Engineer: The target is a hydroxyacylglutathione hydrolase family protein from Bacillota: MMEINPVKAFSDNYIWVMEEGAEAVIVDPGEAGDVLAYLDKKALNLTAILLTHKHDDHIGGVRKILEKYPETPIFGPVETTDLATQVVKEGDTFNLFGKEVKVFKTAGHTEEHISFLIEDVLFSGDALFSGGCGRVFTGDYQAQYDALQKFNQL

The starting design is an 89-residue minibinder: MELIEEVKIGNYAARLLKFDDGSFLVDLAEVRDGKVVGVANAIPIPKDASEEERERVYREALERLRSRGFKNRRDFLRARIEFFFEELQ

Co-folded model of the target and the binder:
Amino acid sequence: MMEINPVKAFSDNYIWVMEEGAEAVIVDPGEAGDVLAYLDKKALNLTAILLTHKHDDHIGGVRKILEKYPETPIFGPVETTDLATQVVKEGDTFNLFGKEVKVFKTAGHTEEHISFLIEDVLFSGDALFSGGCGRVFTGDYQAQYDALQKFNQL
Amino acid sequence: MELIEEVKIGNYAARLLKFDDGSFLVDLAEVRDGKVVGVANAIPIPKDASEEERERVYREALERLRSRGFKNRRDFLRARIEFFFEELQ
Repeated sequence: MMEINPVKAFSDNYIWVMEEGAEAVIVDPGEAGDVLAYLDKKALNLTAILLTHKHDDHIGGVRKILEKYPETPIFGPVETTDLATQVVKEGDTFNLFGKEVKVFKTAGHTEEHISFLIEDVLFSGDALFSGGCGRVFTGDYQAQYDALQKFNQL
Repeated sequence: MELIEEVKIGNYAARLLKFDDGSFLVDLAEVRDGKVVGVANAIPIPKDASEEERERVYREALERLRSRGFKNRRDFLRARIEFFFEELQ
């Protein structure tokens, strides 16, 4: 089974690392230092980066990470096209660790926010977090409602 | 990172983790063969939070583990979504 571990970022955020064998996939690396140290310490080979949305605390470490892992595929929504090597959208699928990843558009927090589902593990970025609904920076409360209903039907 | 407390019922656990910067994380986790293979309801606790606040957050996670329970991976995902909606109220 795919193992999942947190690497601390900022005062209240985490970079989630998916691991199987010697391969790793990281989600929303807002910083680079601690996750690079984590990968080195565990001798993990970075095989992909997943981005849920464009905010700096979710993307800020990507360019530094690519200095060490320059060929890493980066899956992200259209709002991250300056970083993503594979732009993905609602209904798209791809494989990590030989397992299907499903992409859901879960807008509201940002306009093109997406979530990833793999092996019944959901990486929802800021669309689902503790303390209530995420902030709706777009002002599109219908999109936020639709995202929440999409989560409720999973 | 250091595991400080864990209560496990079947393959599901409430956990208290401490990070090197003195902050903590409380989560609900699916644990199989000593490995975490799923996480729900991860709540960061800053390093300046009181012991009382930390214990309250951990006790709430324990209550969810004991009173709601989790049947399988799909139900665990379902429970994460349920807990989120409960917190909106």

Where do they meet?

Analyst: The binder's strands lie against the target's Ile4, Pro6, Lys8, Tyr14 and Trp16. Its second helix runs past the target's Asp120, Leu122 and Leu128 to a helix bearing Leu148, Phe151 and Asn152. Every structure and binding outcome here is computed, not measured.

Engineer: The binder's Arg78 hydrogen-bonds to the backbone of the target's Asn152. Does R78K gain or lose predicted affinity?

Analyst: Neither; it is about unchanged. Lysine finds no lasting contact, which suggests that bond is dispensable. The starting sequence remains the working design.

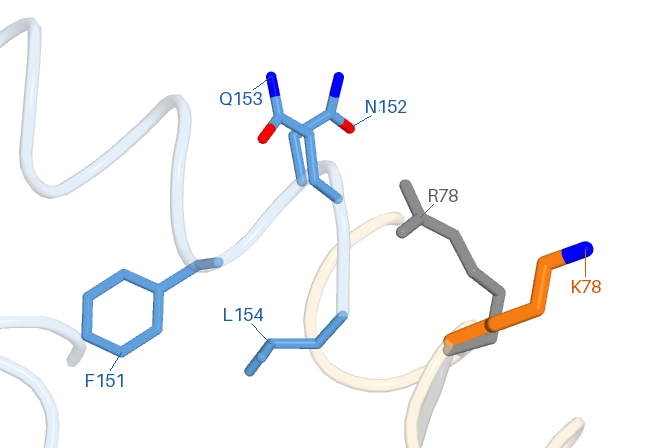
R78K near the target's Asn152 and Leu154, with the old side chain gray, the new one orange and target residues blue. The close-ups each come from a single predicted structure, whose polar contacts are dashed; the discussion ignores those that don't recur across predictions.

Engineer: The binder's Leu77 packs against the target's Asp120 and Leu122. Is L77A worth pursuing?

Analyst: No, it is predicted to bind far worse. Alanine no longer reaches Leu122, and the binder's Arg73 and Arg74 lose their bonds to the target's Glu119 and Asp120. Leucine probably seats this end of the helix.

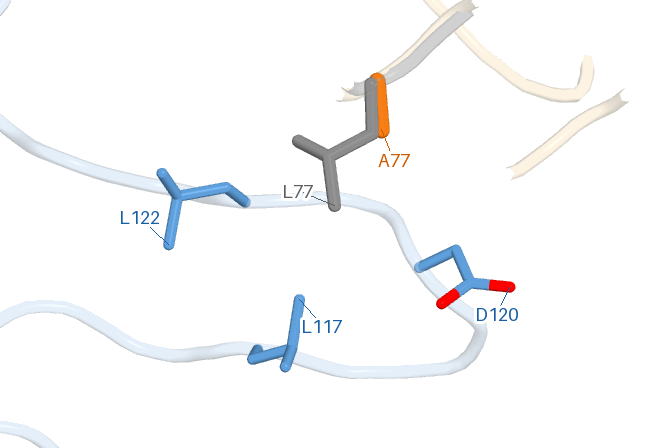
L77A beside the target's Leu117, Asp120 and Leu122.

Engineer: What would you expect from F19A, V36N and I81M together? Phe19 covers the target's Pro6, Lys8 and Tyr14, Val36 pairs backbones with its Ile4, and Ile81 rests on its Phe151.

Analyst: Expect much weaker binding. The mutant has no reliable modelled placement. Losing the broad aromatic contact is a plausible cause, but the three substitutions cannot be separated.

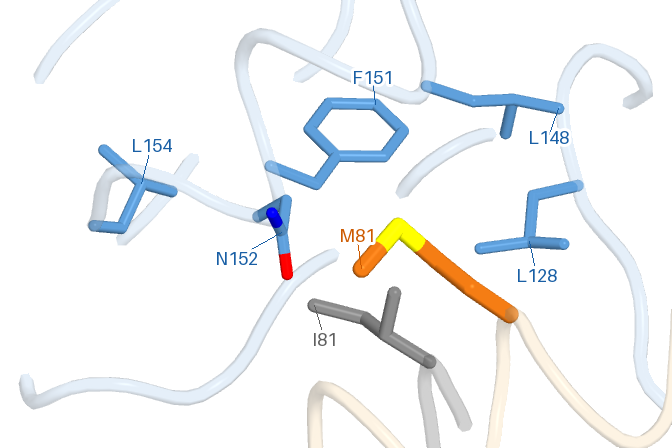
I81M near the target's Leu148 and Phe151.

Engineer: Do M1S, R80K and F84A together affect binding? The binder's Met1 touches the target's Pro6, Arg80 hydrogen-bonds to its Ser124 and Leu122 backbone, and Phe84 spans its Leu128, Phe129, Gly132, Cys133 and Leu148.

Analyst: They seem to: predicted binding improves, and this mutant becomes the working design. Ser1 makes no stable contact, Lys80 leans on Leu122, and Ala84 keeps only Leu128, while the binder's Phe24 gains a backbone hydrogen bond to the target's Tyr14. Less bulk may let the binder settle better, though no single substitution can take the credit.

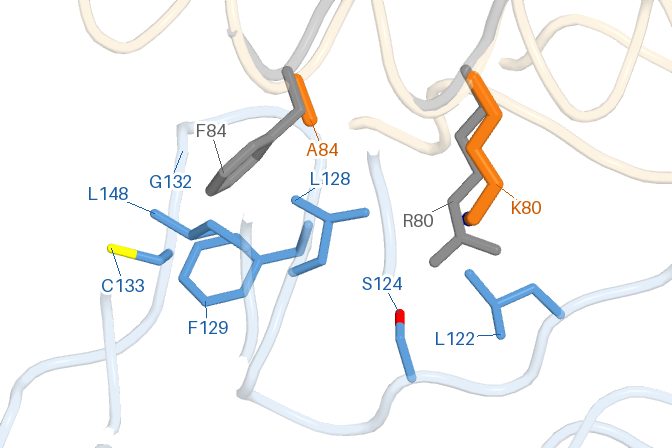
F84A and R80K near the target's Leu122, Ser124, Leu128 and Phe129.

Engineer: Rate I43V, R73M and F85Y as one modification. Ile43 touches the target's Ser130, Arg73 hydrogen-bonds to its Glu119 backbone, and Phe85 lies on its Leu148 and Asn152.

Analyst: Very harmful, by prediction. Val43 only grazes Ser130, Met73 rests on Asp120 without the hydrogen bond, and Tyr85 shifts to the target's Tyr145. The binder's Leu77 also leaves Asp120, so the helix may be displaced.

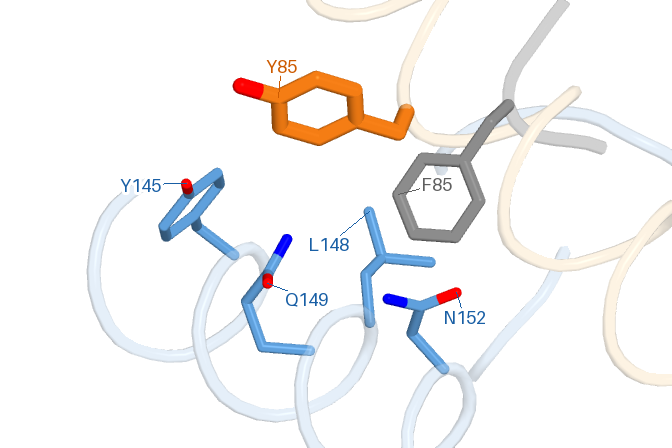
F85Y among the target's Tyr145, Leu148, Gln149 and Asn152.

Engineer: Rate N41T, R73Y and L88M together as positive, negative or null. Asn41 brushes the target's Ser130, Arg73 bonds to its Glu119 backbone, and Leu88 contacts its Leu148.

Analyst: Strongly negative for predicted affinity, with no dependable complex. Arg73 is again replaced, which makes it a suspect without isolating it.

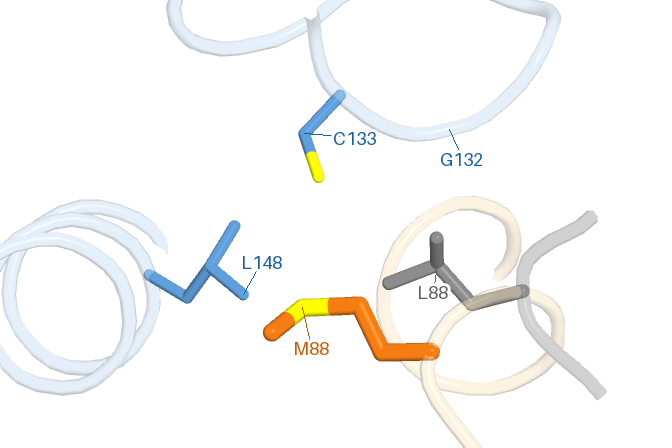
L88M laid onto the earlier design's pose, near the target's Gly132, Cys133 and Leu148.

Engineer: The binder's Leu25 sits on the target's Pro6 and Tyr14. Does L25V gain or lose?

Analyst: It loses a great deal of predicted affinity, and its position on the target becomes uncertain. Valine is hydrophobic too, but shorter, so this patch probably needs leucine's reach.

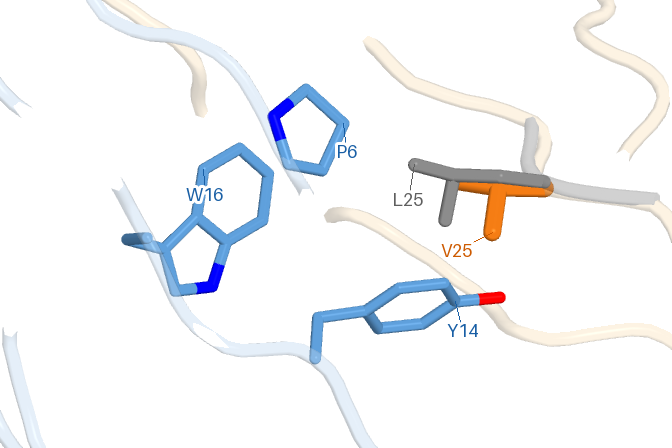
L25V laid onto the earlier design's pose, near the target's Pro6, Tyr14 and Trp16.

Engineer: Is F85Y worth pursuing alone? Phe85 lies against the target's Leu148 and Asn152.

Analyst: Not for binding, which is predicted to stay about level. Tyrosine keeps both contacts and adds hydrogen bonds to the target's Gln149 and Leu148 backbone, while the binder's Phe24 loses its bond to Tyr14. The earlier loss involving F85Y therefore probably comes from I43V, R73M or the combination. The working design keeps phenylalanine.

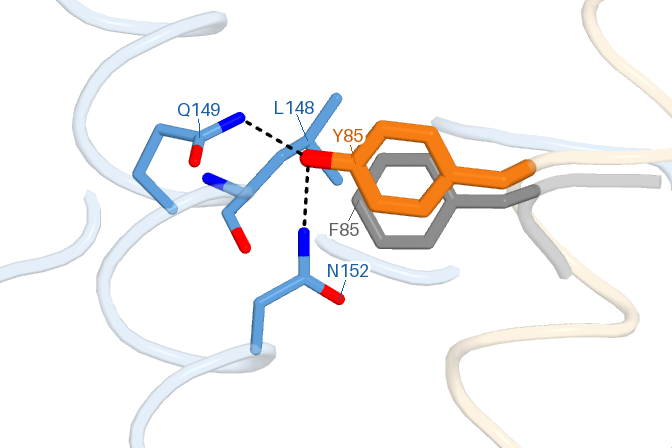
F85Y beside the target's Leu148, Gln149 and Asn152.

Engineer: Val39 of the binder packs against the target's Trp16. What would you expect from V39K?

Analyst: Much weaker binding is expected, and no convincing arrangement emerges. Burying a charge on this hydrophobic surface is probably costly.

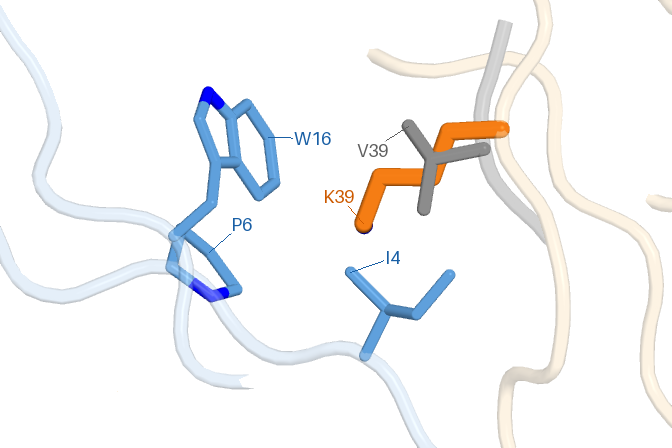
V39K near the target's Ile4, Pro6 and Trp16.

Engineer: Do V36W, V37F and L77F together affect binding? Val36 pairs with the target's Ile4 backbone, Val37 touches its Met1, and Leu77 contacts its Asp120 and Leu122.

Analyst: They seem to: predicted binding weakens sharply, leaving no trustworthy pose. Three added aromatic side chains may overcrowd the interface, but which one matters is unclear.

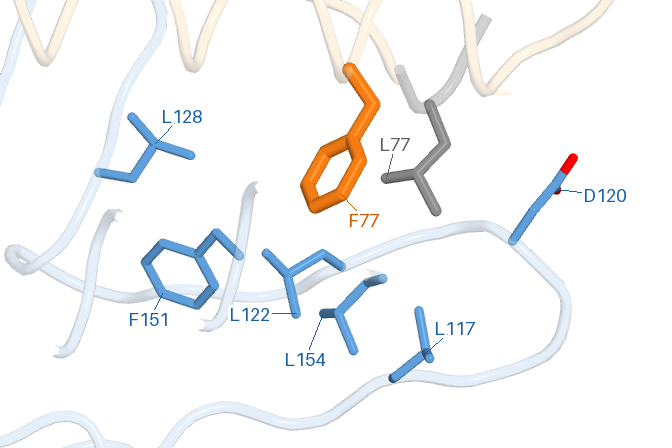
L77F near the target's Asp120, Leu122 and Phe151.

Engineer: Rate A84L. The working design's Ala84 touches the target's Leu128.

Analyst: Most likely harmful to predicted binding. Leucine keeps Leu128 and adds the target's Phe129, yet the mutant fares worse. Extra bulk may hold the helix away from this loop, consistent with the earlier gain that included F84A.

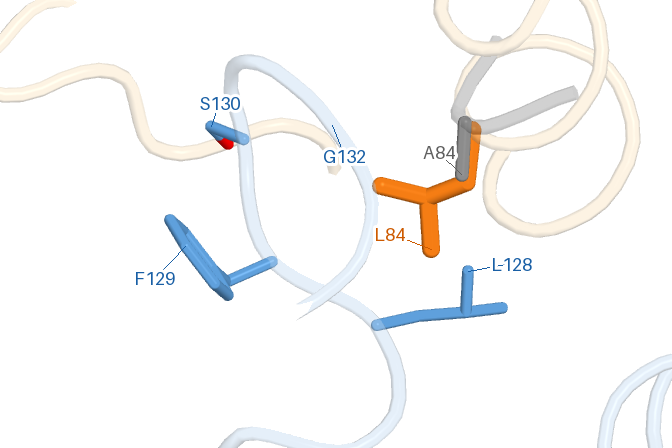
A84L against the target's Leu128 and Phe129.

Engineer: Are V39W, A42S and L77R together positive, negative or null? Val39 and Ala42 touch the target's Trp16, Ala42 also has a backbone hydrogen bond to its Ser130, and Leu77 contacts its Asp120 and Leu122.

Analyst: Strongly negative in the prediction, despite new contacts. Trp39 adds the target's Ile4, Val121 and Phe123, and Ser42 pairs backbones with Ser130. Arg77 forms a salt bridge with Asp120 but leaves Leu122, and the binder's Arg74 loses its own bridge to Asp120. The arginines may be competing, though the other substitutions could contribute.

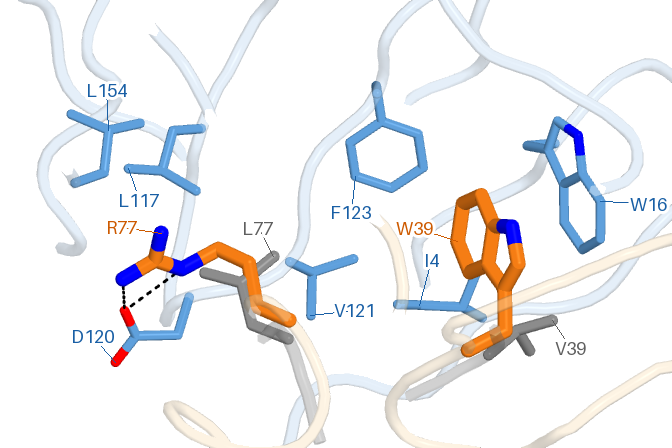
L77R and V39W with the target's Ile4, Trp16, Asp120 and Phe123.

Engineer: Does a mutant with G38L, A84S and E87Q gain or lose? Gly38 skims the target's Ile4 and Val121, Ala84 touches its Leu128, and Glu87 lies on its Gly131 and Gly132.

Analyst: It loses heavily in predicted affinity and cannot be placed with confidence. Leucine may not fit where glycine sits, but that substitution is not isolated.

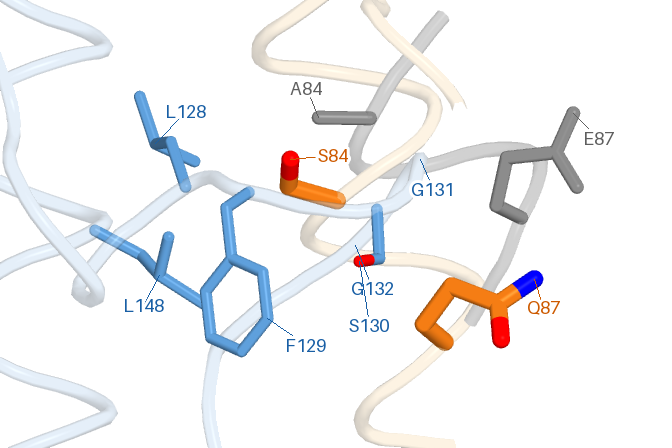
A84S and E87Q near the target's Leu128, Gly131 and Gly132.

Engineer: The binder's Lys80 leans on the target's Leu122. Is K80P worth pursuing?

Analyst: No, modelled binding is far worse. Proline just grazes the target's Leu128, and both it and the binder's Leu77 lose Leu122. Lacking a backbone NH, proline probably distorts the helix.

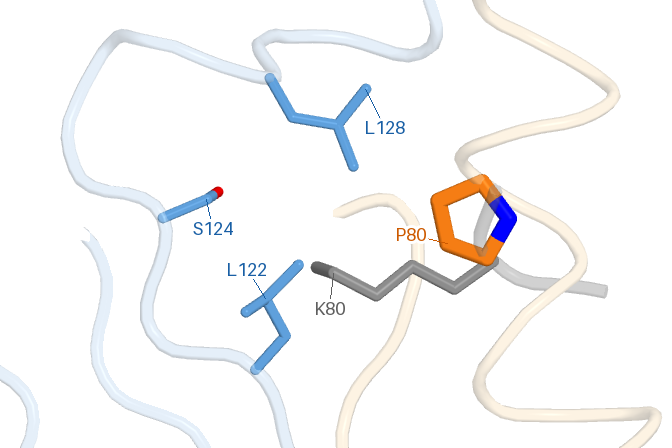
K80P near the target's Leu122, Ser124 and Leu128.

Engineer: What would you expect from V36F, R73K and A84I? The old residues meet the target's Ile4 backbone, Glu119 backbone and Leu128, respectively.

Analyst: Expect a large drop in binding, with no well-defined complex. Bulk at binder position 84 is suspect, given A84L, but the other two substitutions may also hurt.

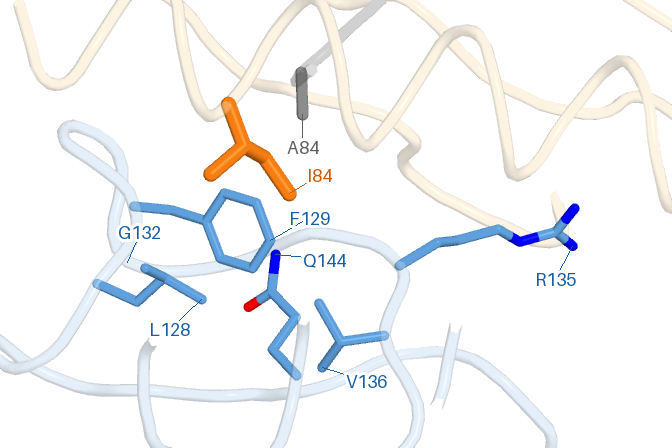
A84I near the target's Leu128, Phe129 and Gly132.

Engineer: Do L17M, R73T and L77R together affect binding? Leu17 lightly touches the target's Pro6, Arg73 bonds to its Glu119 backbone, and Leu77 contacts its Asp120 and Leu122.

Analyst: They seem to: predicted binding falls steeply. Met17 has no consistent partner, and Thr73 scarcely reaches Glu119 or Asp120. Arg77 bonds to the target's Asp120 and Leu154 backbone, but again it leaves Leu122 and the binder's Arg74 loses its salt bridge. The new polar bonds apparently do not repay these losses.

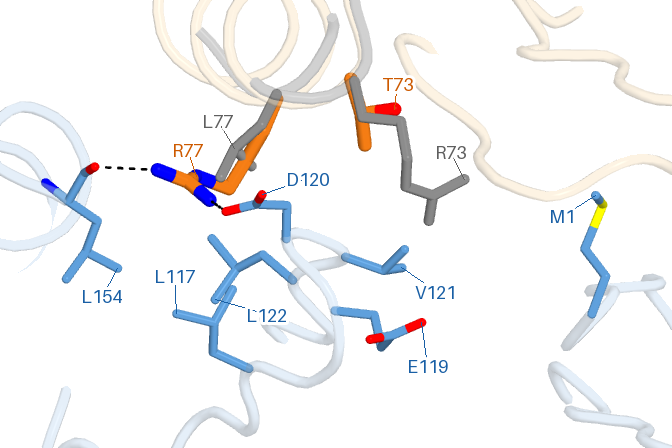
L77R and R73T near the target's Glu119, Asp120, Leu122 and Leu154.

Engineer: Rate K35R. Lys35 rests against the target's Glu3.

Analyst: Most likely neutral for predicted binding, so lysine stays. Arginine keeps the same charge and contact. The binder's Arg78 loses a hydrogen bond to the target's Leu154 backbone at no evident cost.

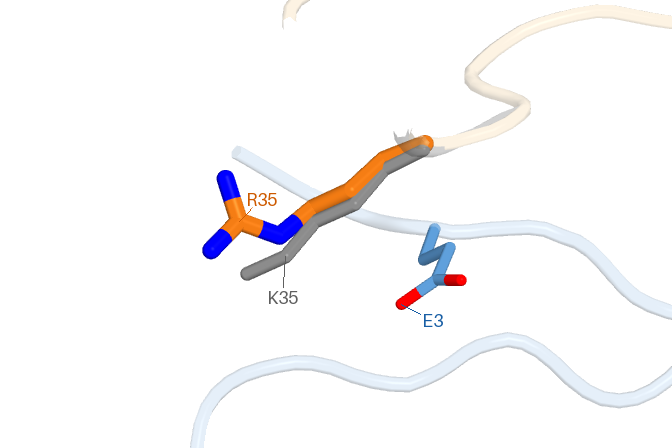
K35R beside the target's Glu3.

Engineer: Val36 makes a backbone hydrogen bond with the target's Ile4. Is V36A positive, negative or null?

Analyst: Most likely positive for predicted affinity, and it joins the working design. Alanine keeps the same bond, so the contacts do not explain the gain. A smaller side chain may let the strands pair more comfortably.

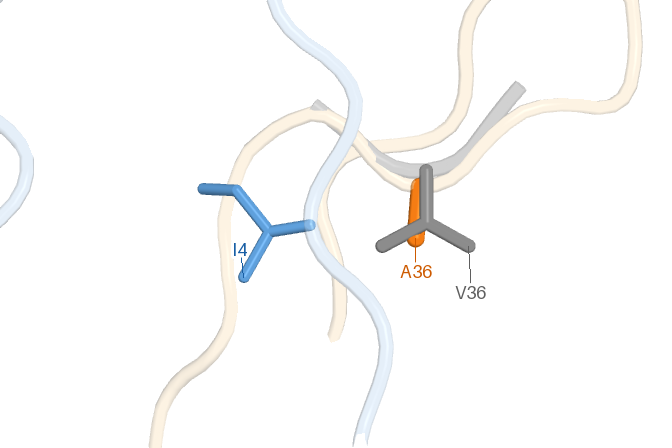
V36A beside the target's Ile4.

Engineer: Which design is best overall?

Analyst: The one with M1S, V36A, R80K and F84A, which is predicted to bind better than the start and has a confidently modelled interface: SELIEEVKIGNYAARLLKFDDGSFLVDLAEVRDGKAVGVANAIPIPKDASEEERERVYREALERLRSRGFKNRRDFLRAKIEFAFEELQ

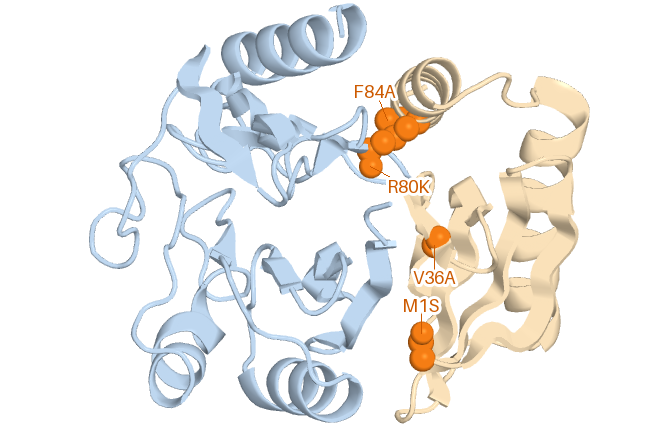
The final complex, with the target pale blue, the binder pale orange and side chains that differ from the start as orange spheres.

Engineer: What does this target want from a binder?

Analyst: The predictions favor hydrophobic side chains of the right size. The clearest cases are the binder's Leu25 on the target's Pro6 and Tyr14, Val39 on its Trp16, and Leu77 on its Leu122. They also favor alanine at binder position 36, pairing backbones with the target's Ile4, and at 84, facing its Leu128.

The binder's Phe19, Ile81, and Arg73 and Arg74 beside the target's Glu119 and Asp120 look worth keeping, though none is changed alone. Binder positions 35 and 78 accept lysine or arginine, and 85 accepts phenylalanine or tyrosine.

The predictions argue against shortening Leu25 or Leu77, a charge at 39, proline at 80 and bulk at 84. Here, added contacts are no guarantee of better predicted binding.